# Substitutions in a minibinder for an Ecm29 domain protein

The target is the proteasome component Ecm29 N-terminal domain-containing protein from Mesangiospermae.

Target sequence: MAEPSAAPPAPTDAEREDALDRMLTWLALAEDARLAPLLVRVLPYAITSFASTSTSVRKLAMEILSHINKRVKHRPEISLPMLDLWKIYTESASTSIVRNFCIVYIEMAFERLPSEV

Starting binder: QSKPSESSEDLFRPFLKFFLQFMSNIDDDDDEKDIEELFKEFRENFEELERVLEEMAKNDPDAREFLELFRDFIRDFEDDDEKEKQ

Predicted structure:
Amino acid sequence: MAEPSAAPPAPTDAEREDALDRMLTWLALAEDARLAPLLVRVLPYAITSFASTSTSVRKLAMEILSHINKRVKHRPEISLPMLDLWKIYTESASTSIVRNFCIVYIEMAFERLPSEV
Amino acid sequence: QSKPSESSEDLFRPFLKFFLQFMSNIDDDDDEKDIEELFKEFRENFEELERVLEEMAKNDPDAREFLELFRDFIRDFEDDDEKEKQ
């Protein structure tokens, strides 16, 4: 009997390109009010995609990050998925590039938390 | 005596933040920004970082990878700049 013990395989560069393209479309169509829940899926995926050495994957991931920064720049109420980013940062499999992107967006997410009284 | 203390990550992260803010600022305004002055400032900051990362890359493969990442992005951005001049 086959055992279901294998972790799902990592996406190929082609699969990442397709996913990142769809995510750019999702971002372009999303209203600002719906952006925060979309970023829970999109931001971690784009950041982890920098583990790929494919220039095409990294270009698409950067386009996503640039779009996100533009959309949230003047809307500090839009939260970023800080806990998901911390999970990625602490994973032993994360590369140095990926961890550094995580830290940048974790800091941004922290700045968007409500001030304590 | 003081220690050498800086890792390539200590140079990479601040410049990455600067680069991402630069990218978002280019697309944010209705044509009022002087895009050429923004590019000039960015290139001057990158040239300074590039020299430091080149030296660190001799002994630090992370510094080499950071340097190549930024060079690839800047090359693509300069190609888009040619389109904007039309």

Nothing here is measured in a lab: every structure and every outcome is a computer prediction.

## E9N + M23R + S24V + D76E

What do these four substitutions do to the starting binder? The calculation favors them, and this candidate becomes the running best.

On the binder's first helix, Asn9 hydrogen-bonds to target Asn100, where glutamate only rested against it. Arg23 lies against target Met62, whereas methionine grazed Ser66, and Val24 meets target Lys70, whereas serine met Asn69. On the third helix, Glu76 makes less contact with target Lys59 than aspartate did, and binder Glu65 loses its salt bridge to target Arg58. The first helix's gains may outweigh such losses, but no single substitution can take the credit.

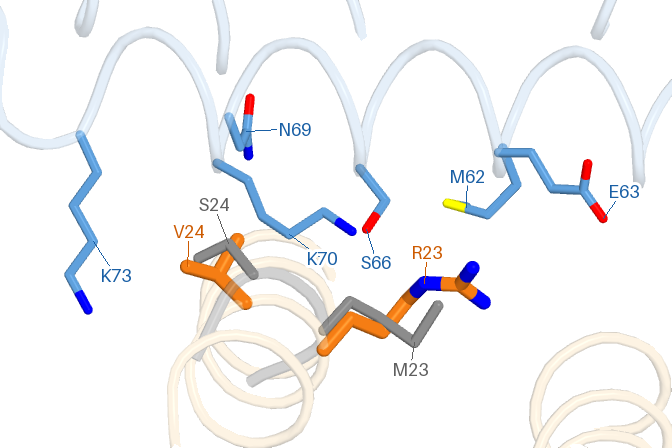
S24V and M23R, with old side chains in gray, new ones in orange, and target residues including Met62, Asn69 and Lys70 in blue. The close-ups each come from a single predicted structure, whose polar contacts are dashed; the discussion ignores those that don't recur across predictions.

## N9L + K17W

How do leucine at binder position 9 and tryptophan at 17 fare? They are strongly disfavored, and the running best stands. Asn9 had a hydrogen bond to target Asn100, and Lys17 a salt bridge to target Glu107. Neither replacement can reproduce its predecessor's bond, which may be why no reliable complex is predicted.

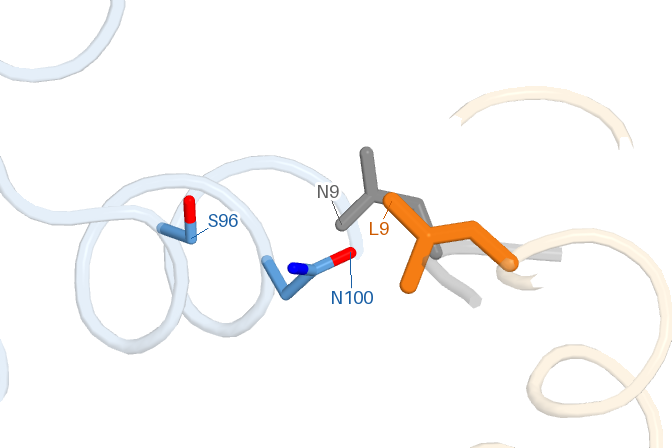
N9L near target Ser96 and Asn100, laid onto the earlier pose.

## L20I + E65R

What happens when a leucine becomes its isomer and a charge is reversed? The calculation strongly disfavors the pair and cannot place the binder with confidence. Binder Leu20 sat against target Met62 and Tyr105, where isoleucine's earlier branching may fit poorly. Binder Glu65 only brushed target Ile97, but arginine there could repel target Arg58.

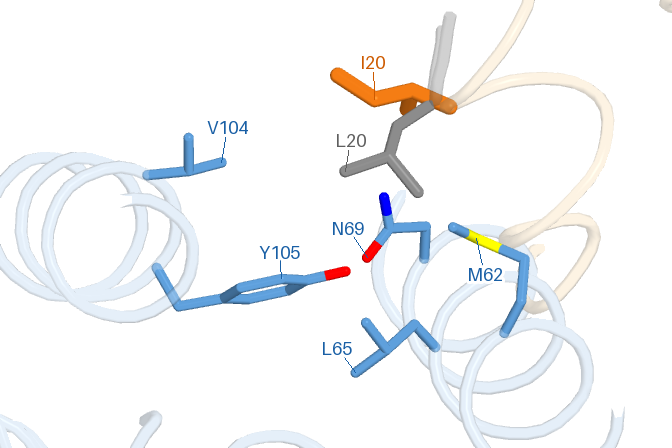
L20I among target Met62, Leu65 and Tyr105, overlaid on the earlier pose.

## R13Q + K17N

How do two neutral amides compare with two positive side chains? They are heavily disfavored, leaving the binder's position uncertain. Arg13 hydrogen-bonded to target Asn100 and touched Ile103, while Lys17 lay on target Val104 and paired with Glu107. The shorter, uncharged replacements probably sacrifice reach as well as the salt bridge.

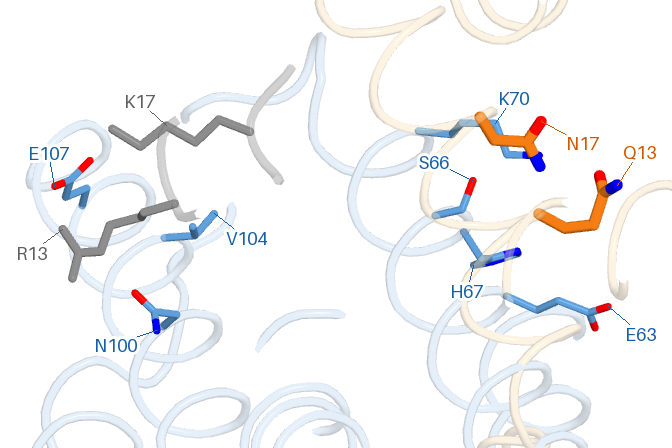
R13Q and K17N on the earlier pose, with target residues including Asn100, Val104 and Glu107.

## R23Q + D28E

What follows from glutamine at binder position 23 and a longer acid at 28? This candidate is strongly disfavored and has no dependable placement. Arg23's contact with target Met62 and Asp28's salt bridge to target Lys73 are both at stake. Glutamate keeps the charge but shifts it, so either substitution could contribute.

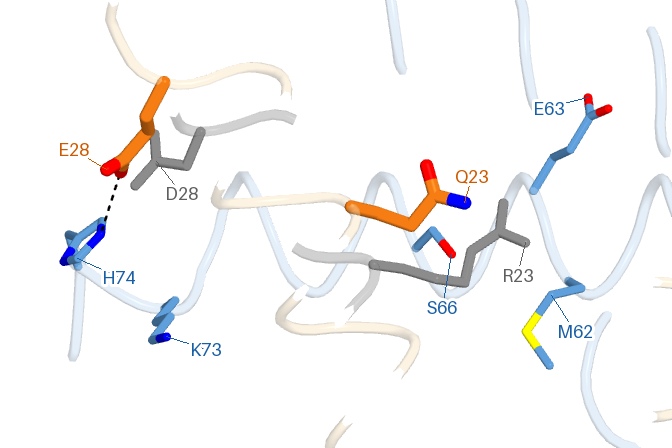
R23Q and D28E beside target Met62, Glu63 and Lys73.

## F12L + N25W + D27Y + F66Y

Does redistributing aromatic rings help or hurt? The calculation disfavors it by a wide margin and settles on no clear complex. Binder Phe12 touched target Asn100, Asn25 grazed target Lys73, Asp27 paired with target Lys70, and Phe66 covered target Ser96 and Ile97. Lost charge or added bulk could be responsible, but the four effects cannot be separated.

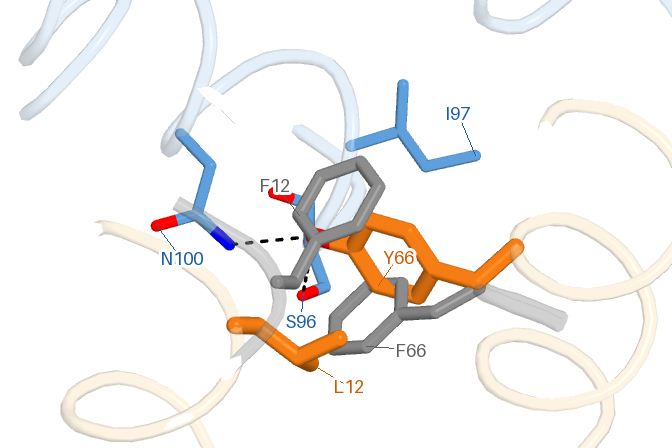
F66Y and F12L near target Ser96, Ile97 and Asn100.

## N25E + E65V

What if the binder gains an acid at position 25 and loses one at 65? The result is strongly disfavored, with no trustworthy pose. The original residues only skimmed target Lys73 and Ile97, respectively, so the contacts do not explain so large an effect.

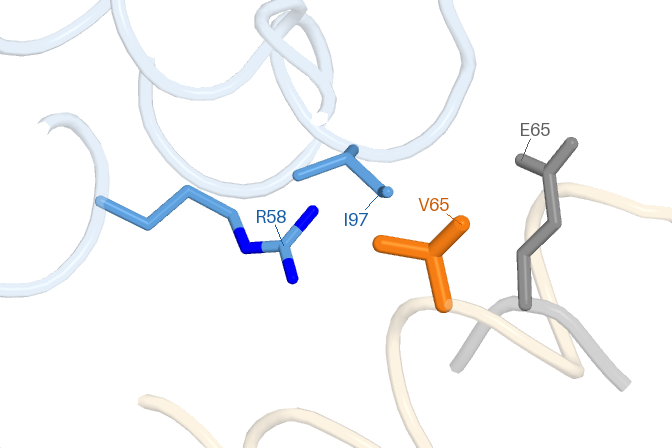
E65V beside target Arg58 and Ile97.

## P4L + L11V

How does the binder respond to leucine in its opening loop and valine in its first helix? The calculation favors this candidate, and both substitutions join the running best. Neither position holds a steady target contact before or after. Elsewhere, binder Leu69 gains contacts with target Phe50 and Phe101, and binder Phe73 with target Arg58, suggesting an indirect improvement in how the third helix sits.

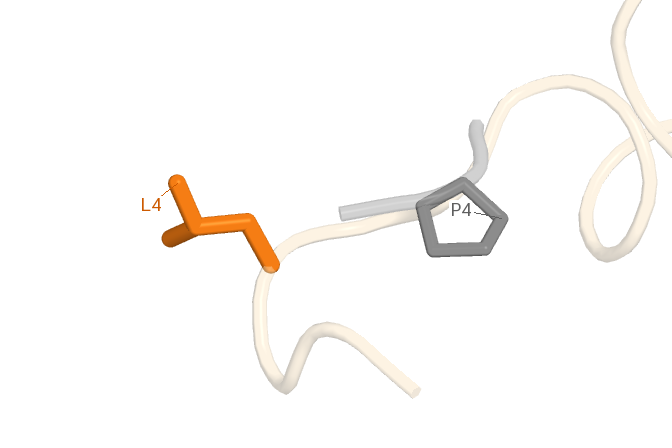
P4L, with the old binder laid onto the new pose and no target residue close enough to draw.

## R13G + K17M + V24I + F73Y

What comes of three substitutions in the first helix and one in the third? They are strongly disfavored, and the binder has no convincing placement. Glycine removes the side chain that bonded to target Asn100, and methionine cannot form a salt bridge with target Glu107. Binder Ile24 and Tyr73 might also crowd sites that valine and phenylalanine already filled, near target Asn69 and Phe50.

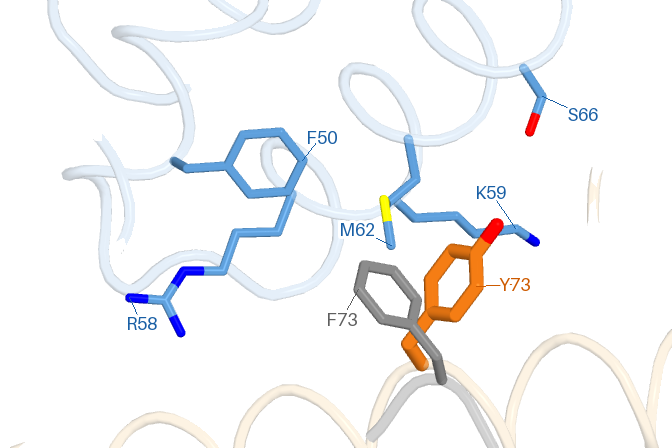
F73Y among target Phe50, Arg58 and Met62.

## F19Y + E32P

What is the effect of a hydroxyl on binder residue 19 and a proline at 32? The pair is favored and is carried forward in the running best. Tyr19 rests on target Met62 as phenylalanine did, while position 32, in the second helix, remains without a steady target contact. Binder Asp28 gains a salt bridge to target Lys73. Proline may stiffen the nearby backbone, though neither substitution is tested alone.

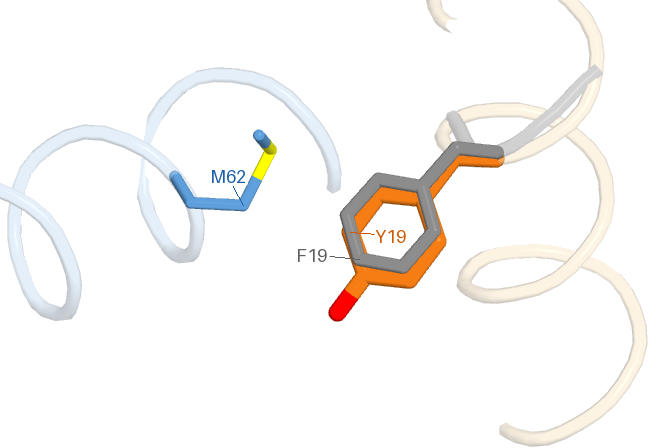
F19Y beside target Met62.

## L16A + R43K + N59E + E84L

How does a smaller residue at 16 fare alongside three substitutions away from the interface? The calculation strongly disfavors the set and yields no reliable complex. Of the four binder residues, only Leu16 steadily touched the target, at Phe101 and Val104. Lost hydrophobic packing is therefore the likeliest cause.

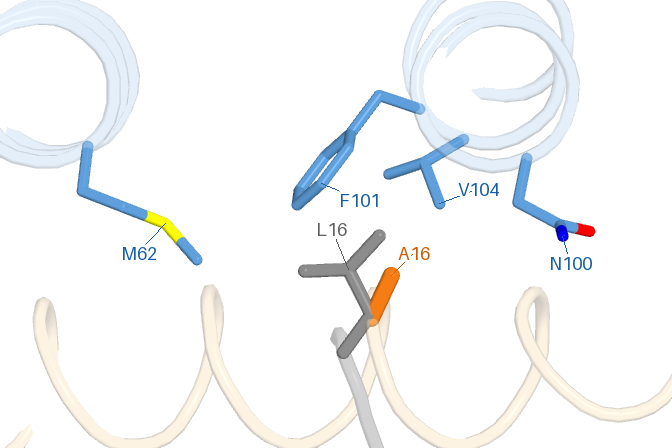
L16A near target Met62, Phe101 and Val104.

## R13V + D28E

What about valine at binder position 13 with glutamate at 28? This candidate is disfavored. Val13 touches target Asn100 and Ile103 but lacks arginine's hydrogen bond to Asn100, and binder Asn9 loses its bond there too. Glu28 keeps the salt bridge to target Lys73, while the one to Lys70 becomes a simple contact. These polar losses plausibly account for the decline.

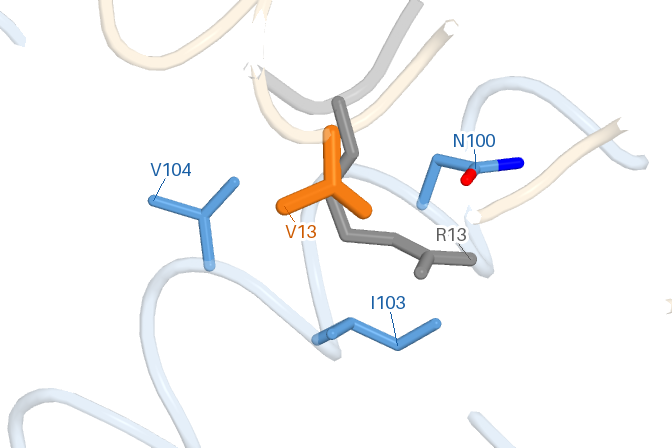
R13V beside target Asn100, Ile103 and Val104.

## R43K + E65I

Where do lysine at binder position 43 and isoleucine at 65 lead? The calculation disfavors them. Position 43 makes no steady target contact either way. Ile65 now settles against target Ile97, which glutamate only brushed, but binder Phe73 loses its contact with target Arg58. The added hydrophobic contact may come at the expense of fit nearby.

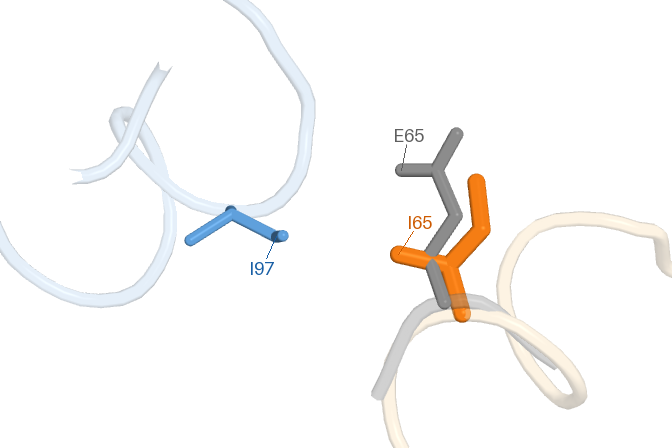
E65I next to target Ile97.

## R13V + E65I

How do binder Val13 and Ile65 behave together? They are strongly disfavored, with no clear pose. Valine cannot supply Arg13's hydrogen bond to target Asn100, and isoleucine replaces an acid at the edge of the site. Each appeared in a disfavored candidate already, so their costs may compound.

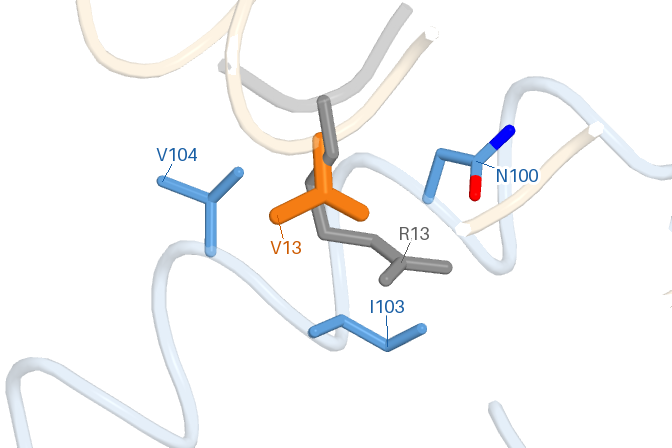
R13V with target Asn100, Ile103 and Val104.

## E65I + K83R

And if Ile65 comes with arginine near the binder's end? The calculation disfavors this heavily and leaves the placement unresolved. Lys83 had no steady target contact and Glu65 hardly reached target Ile97, so the size of the drop is unexplained by contacts.

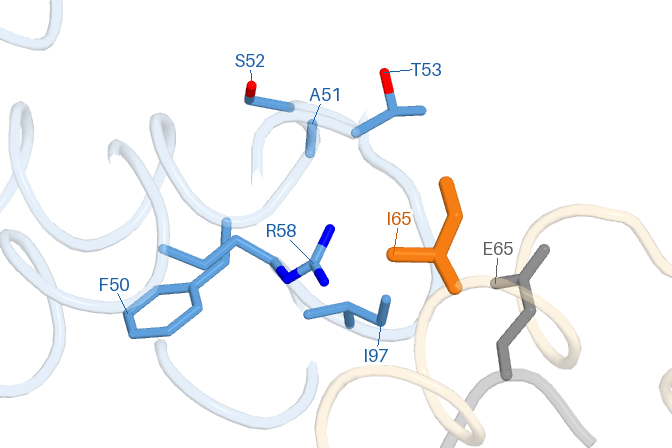
E65I near target Phe50, Arg58 and Ile97.

## R13V + Y19L

What does pairing binder Val13 with Leu19 produce? It gives a strongly disfavored candidate. Leu19 fails to hold tyrosine's contact with target Met62, binder positions 9 and 13 lose their hydrogen bonds to target Asn100, and binder Leu16 leaves target Val104. The drop exceeds that for R13V + D28E, suggesting that the ring at 19 matters.

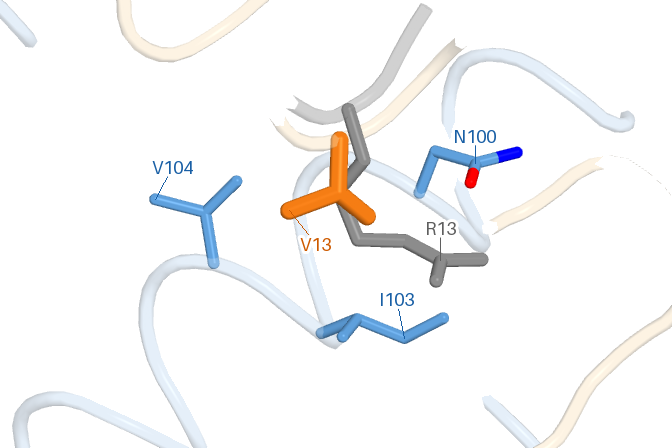
R13V facing target Asn100, Ile103 and Val104.

## R13V + D62S

How does Val13 do with serine at binder position 62? The calculation strongly disfavors the combination. Ser62 preserves aspartate's hydrogen bond to target Ser96, but Val13 again lacks the bond to target Asn100, and binder Glu76 loses a salt bridge with target Lys59. Keeping one local bond apparently does not protect the wider interface.

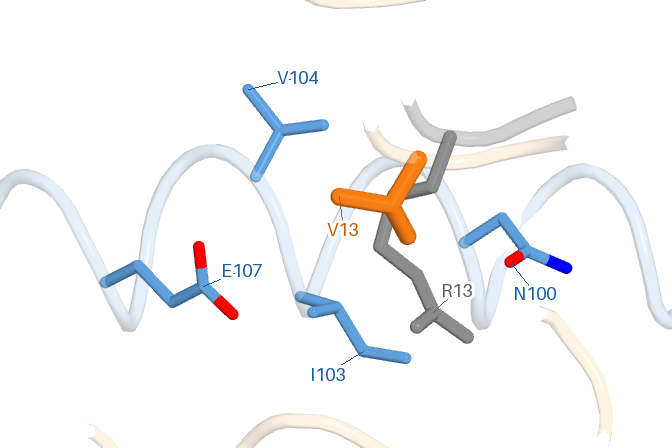
R13V near target Asn100, Ile103, Val104 and Glu107.

## Y19L + E65I

What happens with aliphatic side chains at both binder positions 19 and 65? They are disfavored by a large margin, and no dependable complex emerges. Removing the ring from target Met62 may add to the cost of isoleucine near target Ile97.

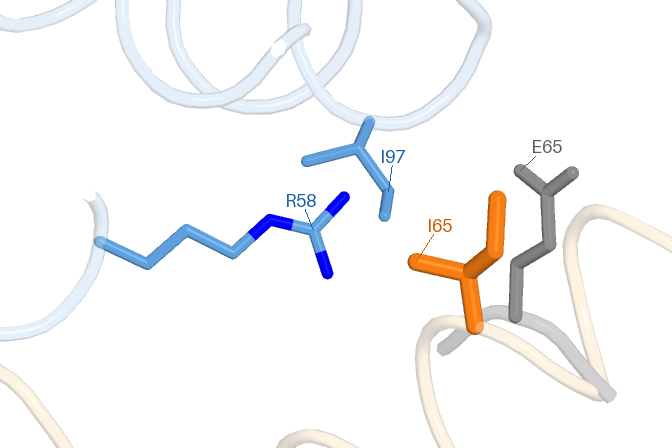
E65I near target Arg58 and Ile97, laid onto the earlier pose.

## The resulting design and what the predictions favor

The overall best carries P4L + E9N + L11V + F19Y + M23R + S24V + E32P + D76E. The calculation strongly favors it over the start and predicts its interface with confidence.

Final binder: QSKLSESSNDVFRPFLKFYLQFRVNIDDDDDPKDIEELFKEFRENFEELERVLEEMAKNDPDAREFLELFRDFIREFEDDDEKEKQ

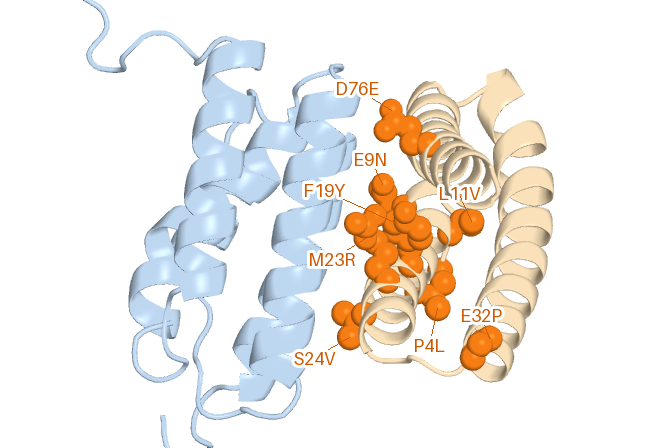
The whole final complex, with the target in pale blue, the binder in pale orange and side chains that differ from the start as orange spheres.

The predictions favor a hydrophobic center spread over two binder helices. Leu16 and Leu20 cover target Phe101, Val104, Met62, Leu65 and Tyr105, with an aromatic residue at binder position 19 on Met62. From the third helix, Phe66, Leu69 and Phe73 cover the target patch around Ile97 and Phe50. Binder Arg23 and Val24 extend the packing toward target Ser66.

Around that center, the predictions favor matched polar partners. Binder Asn9 and Arg13 hydrogen-bond to target Asn100, and binder Asp62 to target Ser96. Salt bridges join binder Lys17 to target Glu107, binder Asp28 to target Lys70 and Lys73, and binder Glu76 to target Lys59.

Because substitutions always come in groups, advice on single positions is an inference. Still, the predictions argue against shrinking binder Leu16, removing the ring at 19, or replacing Arg13, Lys17 or even the lightly contacting Glu65: every candidate that does so is disfavored.